# A nanobody at the surface of a TPR-repeat protein

The target is a TPR-repeat protein from Methanothrix.

Target sequence: MAKEDTAGYWLNKGNESREMAINEMQNQTAREIFLQEAREAYDKAIEIDPQSASAWFKKGELQIDFLGNYEEALNAFNKSIQINPQFADAWYQKGKTLTGYGDFEEALESYNKSLEINPNSSDAWYWKAGVLAELNRHEEAIPAYDKAIELDPTQASYWLDRGGALNRLNRTEGANASFTRAVELCDEAIEQNPKSIMAWQGKGTAFYHLERLNESIQCFDKVIELAPMYYRSYYYKGKALQDLGREVEAEELFARSKELGGI

Starting nanobody, numbered sequentially along the chain: QVQLVESGGGLVQAGGSLRLSCAASRSGLKINVMGWYRQAPGKQRELVADITRNGKTLYADSVKGRFTIARDNAKNTAYLQMNSLKPEDTAVYYCNAIVEMFYPKELWGQGTQVTVSS

The predicted pose of the binder on its target:
Amino acid sequence: MAKEDTAGYWLNKGNESREMAINEMQNQTAREIFLQEAREAYDKAIEIDPQSASAWFKKGELQIDFLGNYEEALNAFNKSIQINPQFADAWYQKGKTLTGYGDFEEALESYNKSLEINPNSSDAWYWKAGVLAELNRHEEAIPAYDKAIELDPTQASYWLDRGGALNRLNRTEGANASFTRAVELCDEAIEQNPKSIMAWQGKGTAFYHLERLNESIQCFDKVIELAPMYYRSYYYKGKALQDLGREVEAEELFARSKELGGI
Amino acid sequence: QVQLVESGGGLVQAGGSLRLSCAASRSGLKINVMGWYRQAPGKQRELVADITRNGKTLYADSVKGRFTIARDNAKNTAYLQMNSLKPEDTAVYYCNAIVEMFYPKELWGQGTQVTVSS
Repeated sequence: MAKEDTAGYWLNKGNESREMAINEMQNQTAREIFLQEAREAYDKAIEIDPQSASAWFKKGELQIDFLGNYEEALNAFNKSIQINPQFADAWYQKGKTLTGYGDFEEALESYNKSLEINPNSSDAWYWKAGVLAELNRHEEAIPAYDKAIELDPTQASYWLDRGGALNRLNRTEGANASFTRAVELCDEAIEQNPKSIMAWQGKGTAFYHLERLNESIQCFDKVIELAPMYYRSYYYKGKALQDLGREVEAEELFARSKELGGI
Repeated sequence: QVQLVESGGGLVQAGGSLRLSCAASRSGLKINVMGWYRQAPGKQRELVADITRNGKTLYADSVKGRFTIARDNAKNTAYLQMNSLKPEDTAVYYCNAIVEMFYPKELWGQGTQVTVSS
């Protein structure tokens, strides 16, 4: 059997074409050609072996990562799972797709299946915790954040969101410990990249919850300097000003946030 | 992994035009702000233009009236139309996006060279 007659060959061809598309930064025509080649290769793999869970999974990833087709991506992940229900990555990607749609209960079920199969993904624990927090199930979110942190303690977002959940439960000492750790990680990120919007926003948010309101405002002012159209920094600066009793200034910032697309 | 895909750079004579585009790769994203920054040799990266999801725009003073930013929310794509180009516009242009799910994440393209000859 020639190599070109196997699903595995076309899977590898699709993966290579996808990598080439990722590496084409300045040539839209070449990028579109490589994406078309990747799609055709994954479709060929499926044609040769329609029971290849991997080929359906890769098709789903291409659909969501490059083509913006949520329903087609979800259908491909579902087919992959139907073929191989023990495919943790397919459950994980289904969960993330559903999270993007706001289908949090179904996303949670998908993350649970993924984690039952592979409990060692810090990202999957974090996304599960985030969905639980969106559902106001903060008591259940804490152990999931803890697991994410155990697997990778260097992610400031894990500590920030754990702190937020603990605050919602009035567990102030634990929350403050989490926010303090988040500030340290954000400081390390700022040292590596002083223009990191994510690190400054995270540090400001942590300071806000630590009731270090003037320090939080300084961080949000830095975010506004770096990204003046980002509504969330105005919103959080407004909250800090409001807590300081500077209501008129706070209302101006809330109005600015709403003007930029915030609520 | 979410990526920003840039195109449209190149060499152009002064007074000419170029159109840059930037597409976000992963669907399901709520992209708050899309825009362009630029960095000329030996200079700091500076904002060129931003656009929010609801269409509010911001331009650097140096490009007002010459550059126009637009976005297509259905395609998660931003466009920068650059008219009346000057040699001073020569720089690497970076696409930028702020994406929000549970935590804001900043994305950067790898940059595209724009060179404006005299």

All structures and effects described here come from a structure prediction model and its scoring of the interface, and none is confirmed by experiment.

## CDR3 and the neighboring CDR2 strands

The first trial, E106L, replaces a CDR3 glutamate that rests against the target's Ile197. The variant is inferior by the score, and the starting design remains the running best. Leucine might seem a natural partner for isoleucine, but it is not placed reliably, so contacts cannot explain the result.

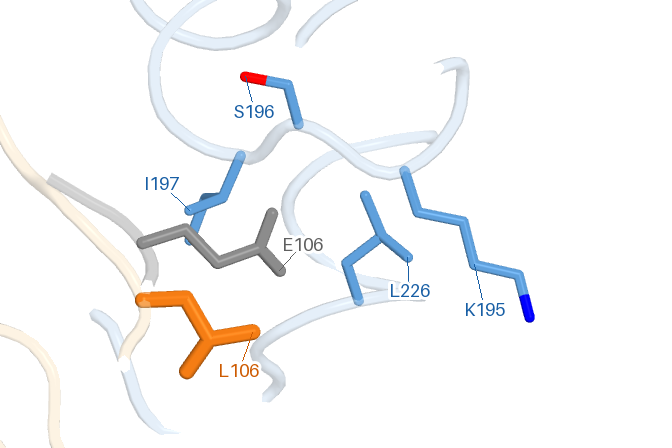
E106L near target Ile197 and Leu226, with the old side chain in gray, the new one in orange and target residues in blue. Dashes in these pictures mark polar contacts in a single prediction; the text goes by what most predictions agree on, which may be fewer bonds.

I98W enlarges a CDR3 residue that lies against the target's Tyr230. The substitution is computed to be unfavorable and is dropped. The tryptophan's position is uncertain; its rigid rings may be too bulky for a space that accommodates isoleucine.

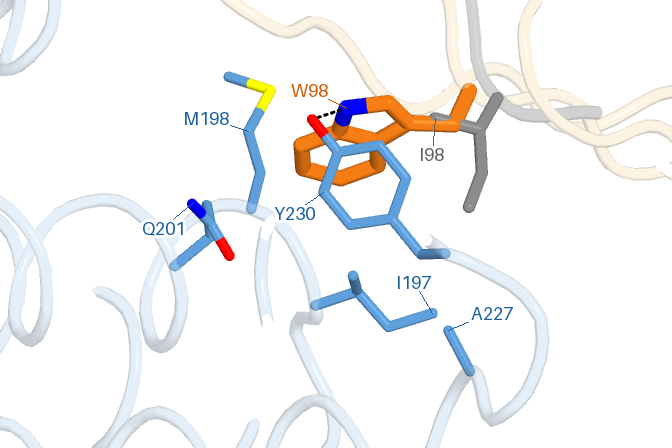
I98W with target Met198, Gln201 and Tyr230.

D50F+T57Q alters two CDR2 residues beside the target's Met229, which Asp50 contacts and Thr57 only grazes. By the score, the pair is inferior to the running best. Neither new side chain has a dependable position, and the loss cannot be assigned to either one.

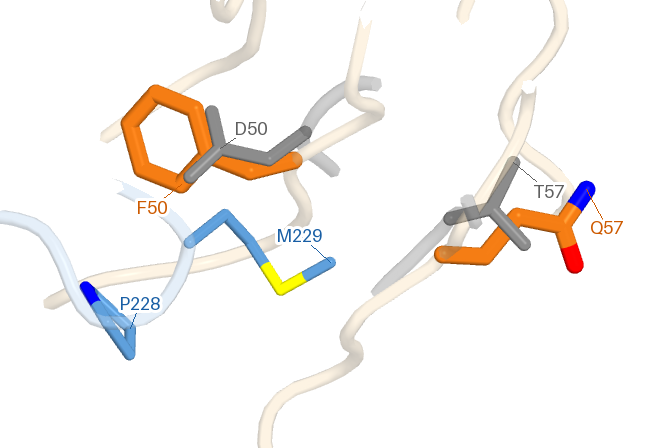
D50F+T57Q beside target Pro228 and Met229.

M101R replaces a CDR3 methionine that leans on the target's Thr99 and Trp127. The change is computed to be unfavorable, so methionine stays. The model leaves the arginine's placement unresolved, though a charged group may be poorly suited to this largely nonpolar patch.

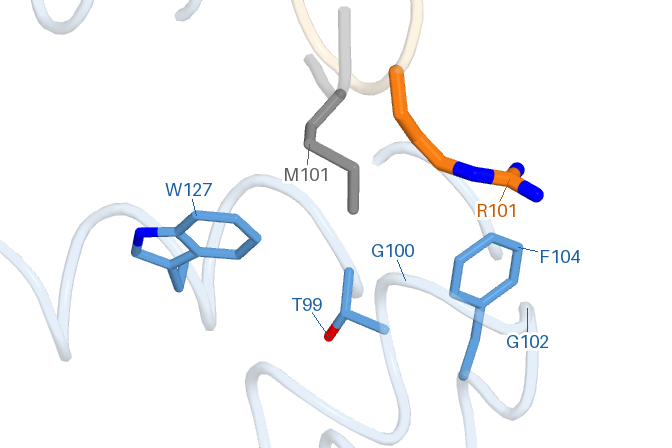
M101R with target Thr99, Phe104 and Trp127.

## The CDR1 and CDR2 loops

R26E+T52I changes both loops. In CDR1, Arg26 touches the target's Ile64, forms a salt bridge with its Asp65 and hydrogen-bonds to its Gln93, while lying near its like-charged Lys96. In CDR2, Thr52 contacts target Met229 and Leu260.

The variant is about equivalent by the score and is not carried forward. Glu26 forms a salt bridge with target Lys96 and a backbone hydrogen bond with target Asp65, whose negative charge it now shares. Ile52 keeps the threonine's partners. With both charges present on the target, the reversal may simply exchange one attraction and repulsion for another, although the two substitutions could also offset each other.

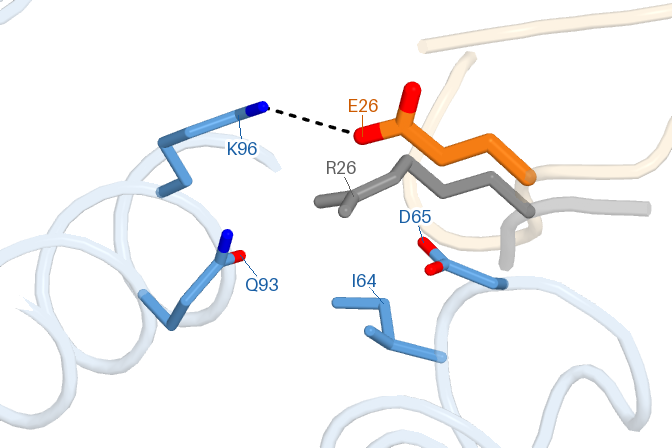
R26E among target Ile64, Asp65, Gln93 and Lys96.

In N32L+K56V, the CDR1 asparagine being replaced lies against target Tyr230 and Tyr231, while the CDR2 lysine only brushes target Met229 and Glu259. The pair is superior by the score and becomes the running best. Leu32 keeps both tyrosine contacts, Val56 settles against target Met229 and Leu260, and the binder's Phe102 gains contact with target Tyr126. Nonpolar side chains probably match these aromatic and aliphatic surfaces better, but neither substitution can be credited alone.

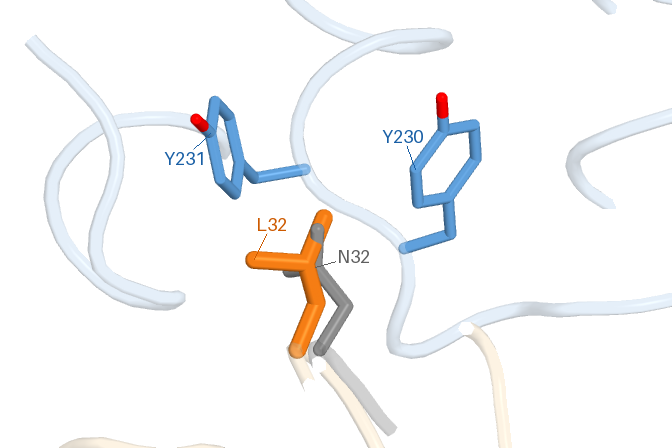
N32L beside target Tyr230 and Tyr231.

R53N shortens a CDR2 residue that has no consistent contact with the target. It is computed to be favorable and joins the running best. Asn53 only skims target Leu260 and Gly261. Farther away, the binder's Gln3 meets target Asp65, its Ser25 hydrogen-bonds to the backbone of target Ile64, and other CDR1 contacts shift or disappear. The local contacts do not readily explain the gain.

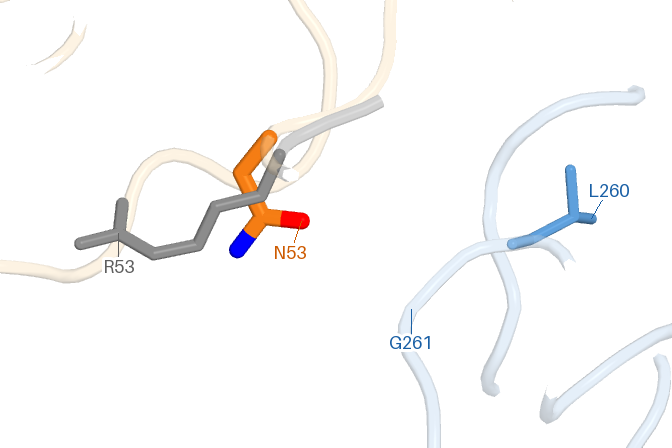
R53N near target Leu260 and Gly261.

## CDR3 and the helix bearing target Trp127

F102L+E106S changes two CDR3 residues. Phe102 touches the target's Thr99 and spreads along a helix, across Tyr126, Trp127, Gly130, Val131 and Glu134; the binder's Glu106 meets target Ile197. The variant is far inferior by the score and is set aside. Neither replacement can be located with confidence, and this trial alone cannot separate their effects.

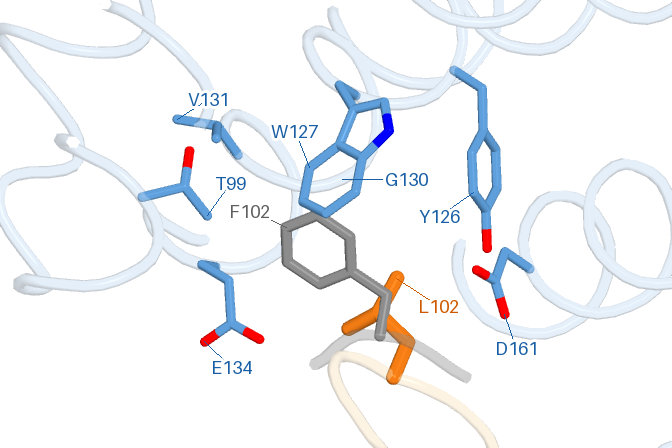
F102L, from the paired substitution, with target Tyr126, Trp127 and Gly130.

F102M exchanges the same helix-facing ring for a flexible, sulfur-containing chain. The result is computed to be strongly unfavorable. Of the phenylalanine's target partners, Met102 retains only Tyr126, which suggests that nonpolar character is insufficient without the ring's shape.

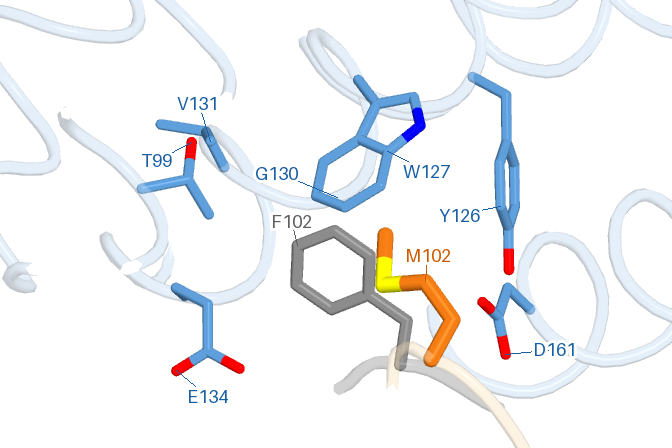
F102M with target Tyr126, Trp127, Gly130 and Val131.

The next trial makes F102L alone, again replacing the ring that spans the helix. It is far inferior to the running best by the score, so this substitution causes a large loss even without E106S. Leu102 reaches target Thr99, Trp127, Gly130 and Glu134 but misses Tyr126 and Val131. Glycine leaves a shallow hollow on a helix, and a broad, flat ring probably covers the one at target Gly130 better than a branched chain does.

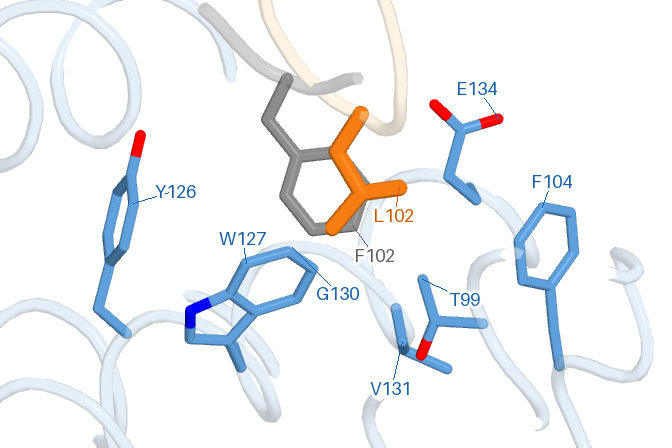
F102L alone, with target Thr99, Trp127, Gly130 and Glu134.

## CDR2 at the target's C-terminus

N54Q adds a methylene group to a CDR2 side chain that hydrogen-bonds to the backbone of target Glu259. The substitution is computed to be highly unfavorable and is not kept. Gln54 loses the bond and makes only glancing contact with target Gly261, while some contacts in and near CDR1 also disappear. Since both residues carry an amide, its reach is likely what matters.

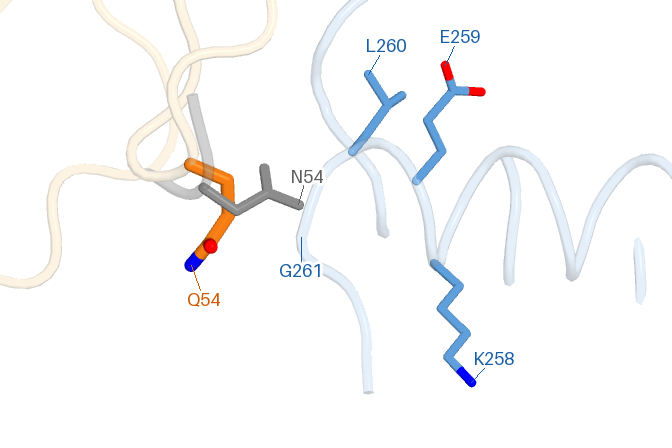
N54Q beside target Glu259, Leu260 and Gly261.

## CDR1 alongside CDR3

S27L+E100S replaces a CDR1 serine in light contact with target Ile64, Tyr70 and Gly100, and a CDR3 glutamate that hydrogen-bonds to target Tyr230 and forms a salt bridge with target Arg232. By the score, the pair is far inferior, and the running best stands. Neither new residue is placed reliably. Removal of the salt bridge is a plausible cause, but the leucine may also contribute.

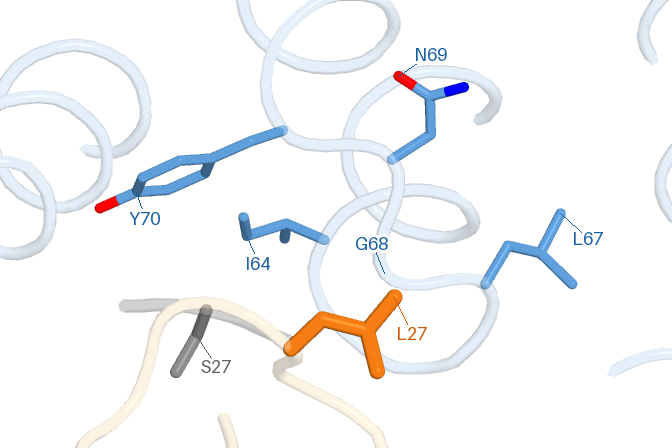
S27L, with the variant overlaid on the earlier design's pose, near target Ile64, Gly68 and Tyr70.

L29F puts an aromatic ring in place of a CDR1 leucine that has no steady partner on the target. The variant is far superior by the score and becomes the running best. Phe29 lies against target Thr99, Gly100 and Trp127. Hydrogen bonds appear from the binder's Arg26 backbone to target Tyr101 and from its Glu100 to target Tyr231, while its Met101 gives up target Thr99. The larger ring apparently reaches a surface that leucine could not, and may steady the adjacent loops.

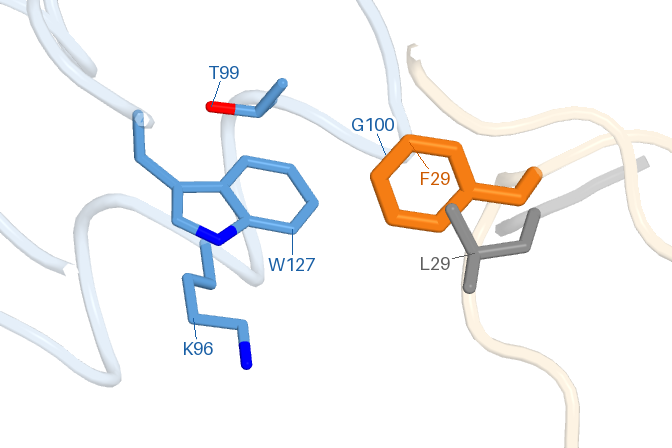
L29F with target Thr99, Gly100 and Trp127.

F102D puts a small acid in place of the CDR3 ring that covers target Thr99 and the helix around target Gly130. It is computed to be strongly unfavorable and is discarded. Asp102 hydrogen-bonds to target Tyr126, but loses the ring's packing and sits near the target's negatively charged Asp161. Lost coverage is the likely cause shared with methionine and leucine, here perhaps compounded by repulsion.

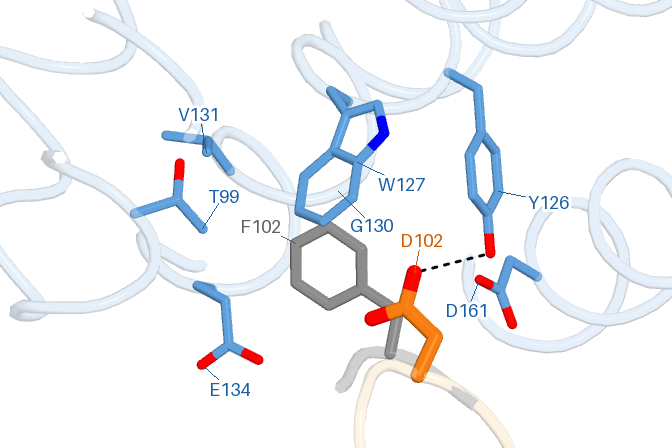
F102D with target Tyr126, Trp127 and Asp161.

## The interface as a whole

The best design overall carries L29F+N32L+R53N+K56V. It is far superior to the start by the score, and its interface is predicted with confidence.

Final sequence: QVQLVESGGGLVQAGGSLRLSCAASRSGFKILVMGWYRQAPGKQRELVADITNNGVTLYADSVKGRFTIARDNAKNTAYLQMNSLKPEDTAVYYCNAIVEMFYPKELWGQGTQVTVSS

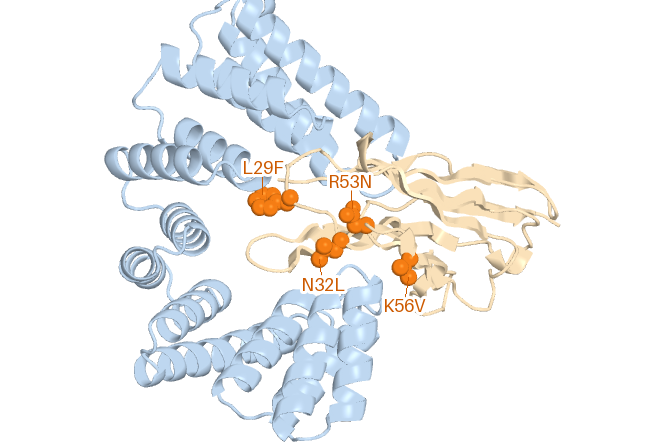
The final complex, with the target in pale blue, the binder in pale orange and the side chains that differ from the start as orange spheres.

The predictions most clearly favor phenylalanine at binder positions 29 and 102, both against the target's Thr99 and Trp127, and asparagine at 54, where a short amide meets the backbone of target Glu259. They also favor the nonpolar Leu32 and Val56, tested only together, facing the target's Met229 to Tyr231. At binder position 53, asparagine is preferred to arginine for reasons that remain unclear.

The computed results further support keeping the binder's nonpolar Ile98 and Met101 and its acidic Glu106. Its Glu100, paired with target Arg232, and its Asp50 and Thr57 also appear worth keeping, though that evidence comes only from double substitutions. The changes to avoid, as predicted, are a nonaromatic residue at 102, a longer amide at 54, tryptophan at 98, arginine at 101 and leucine at 106.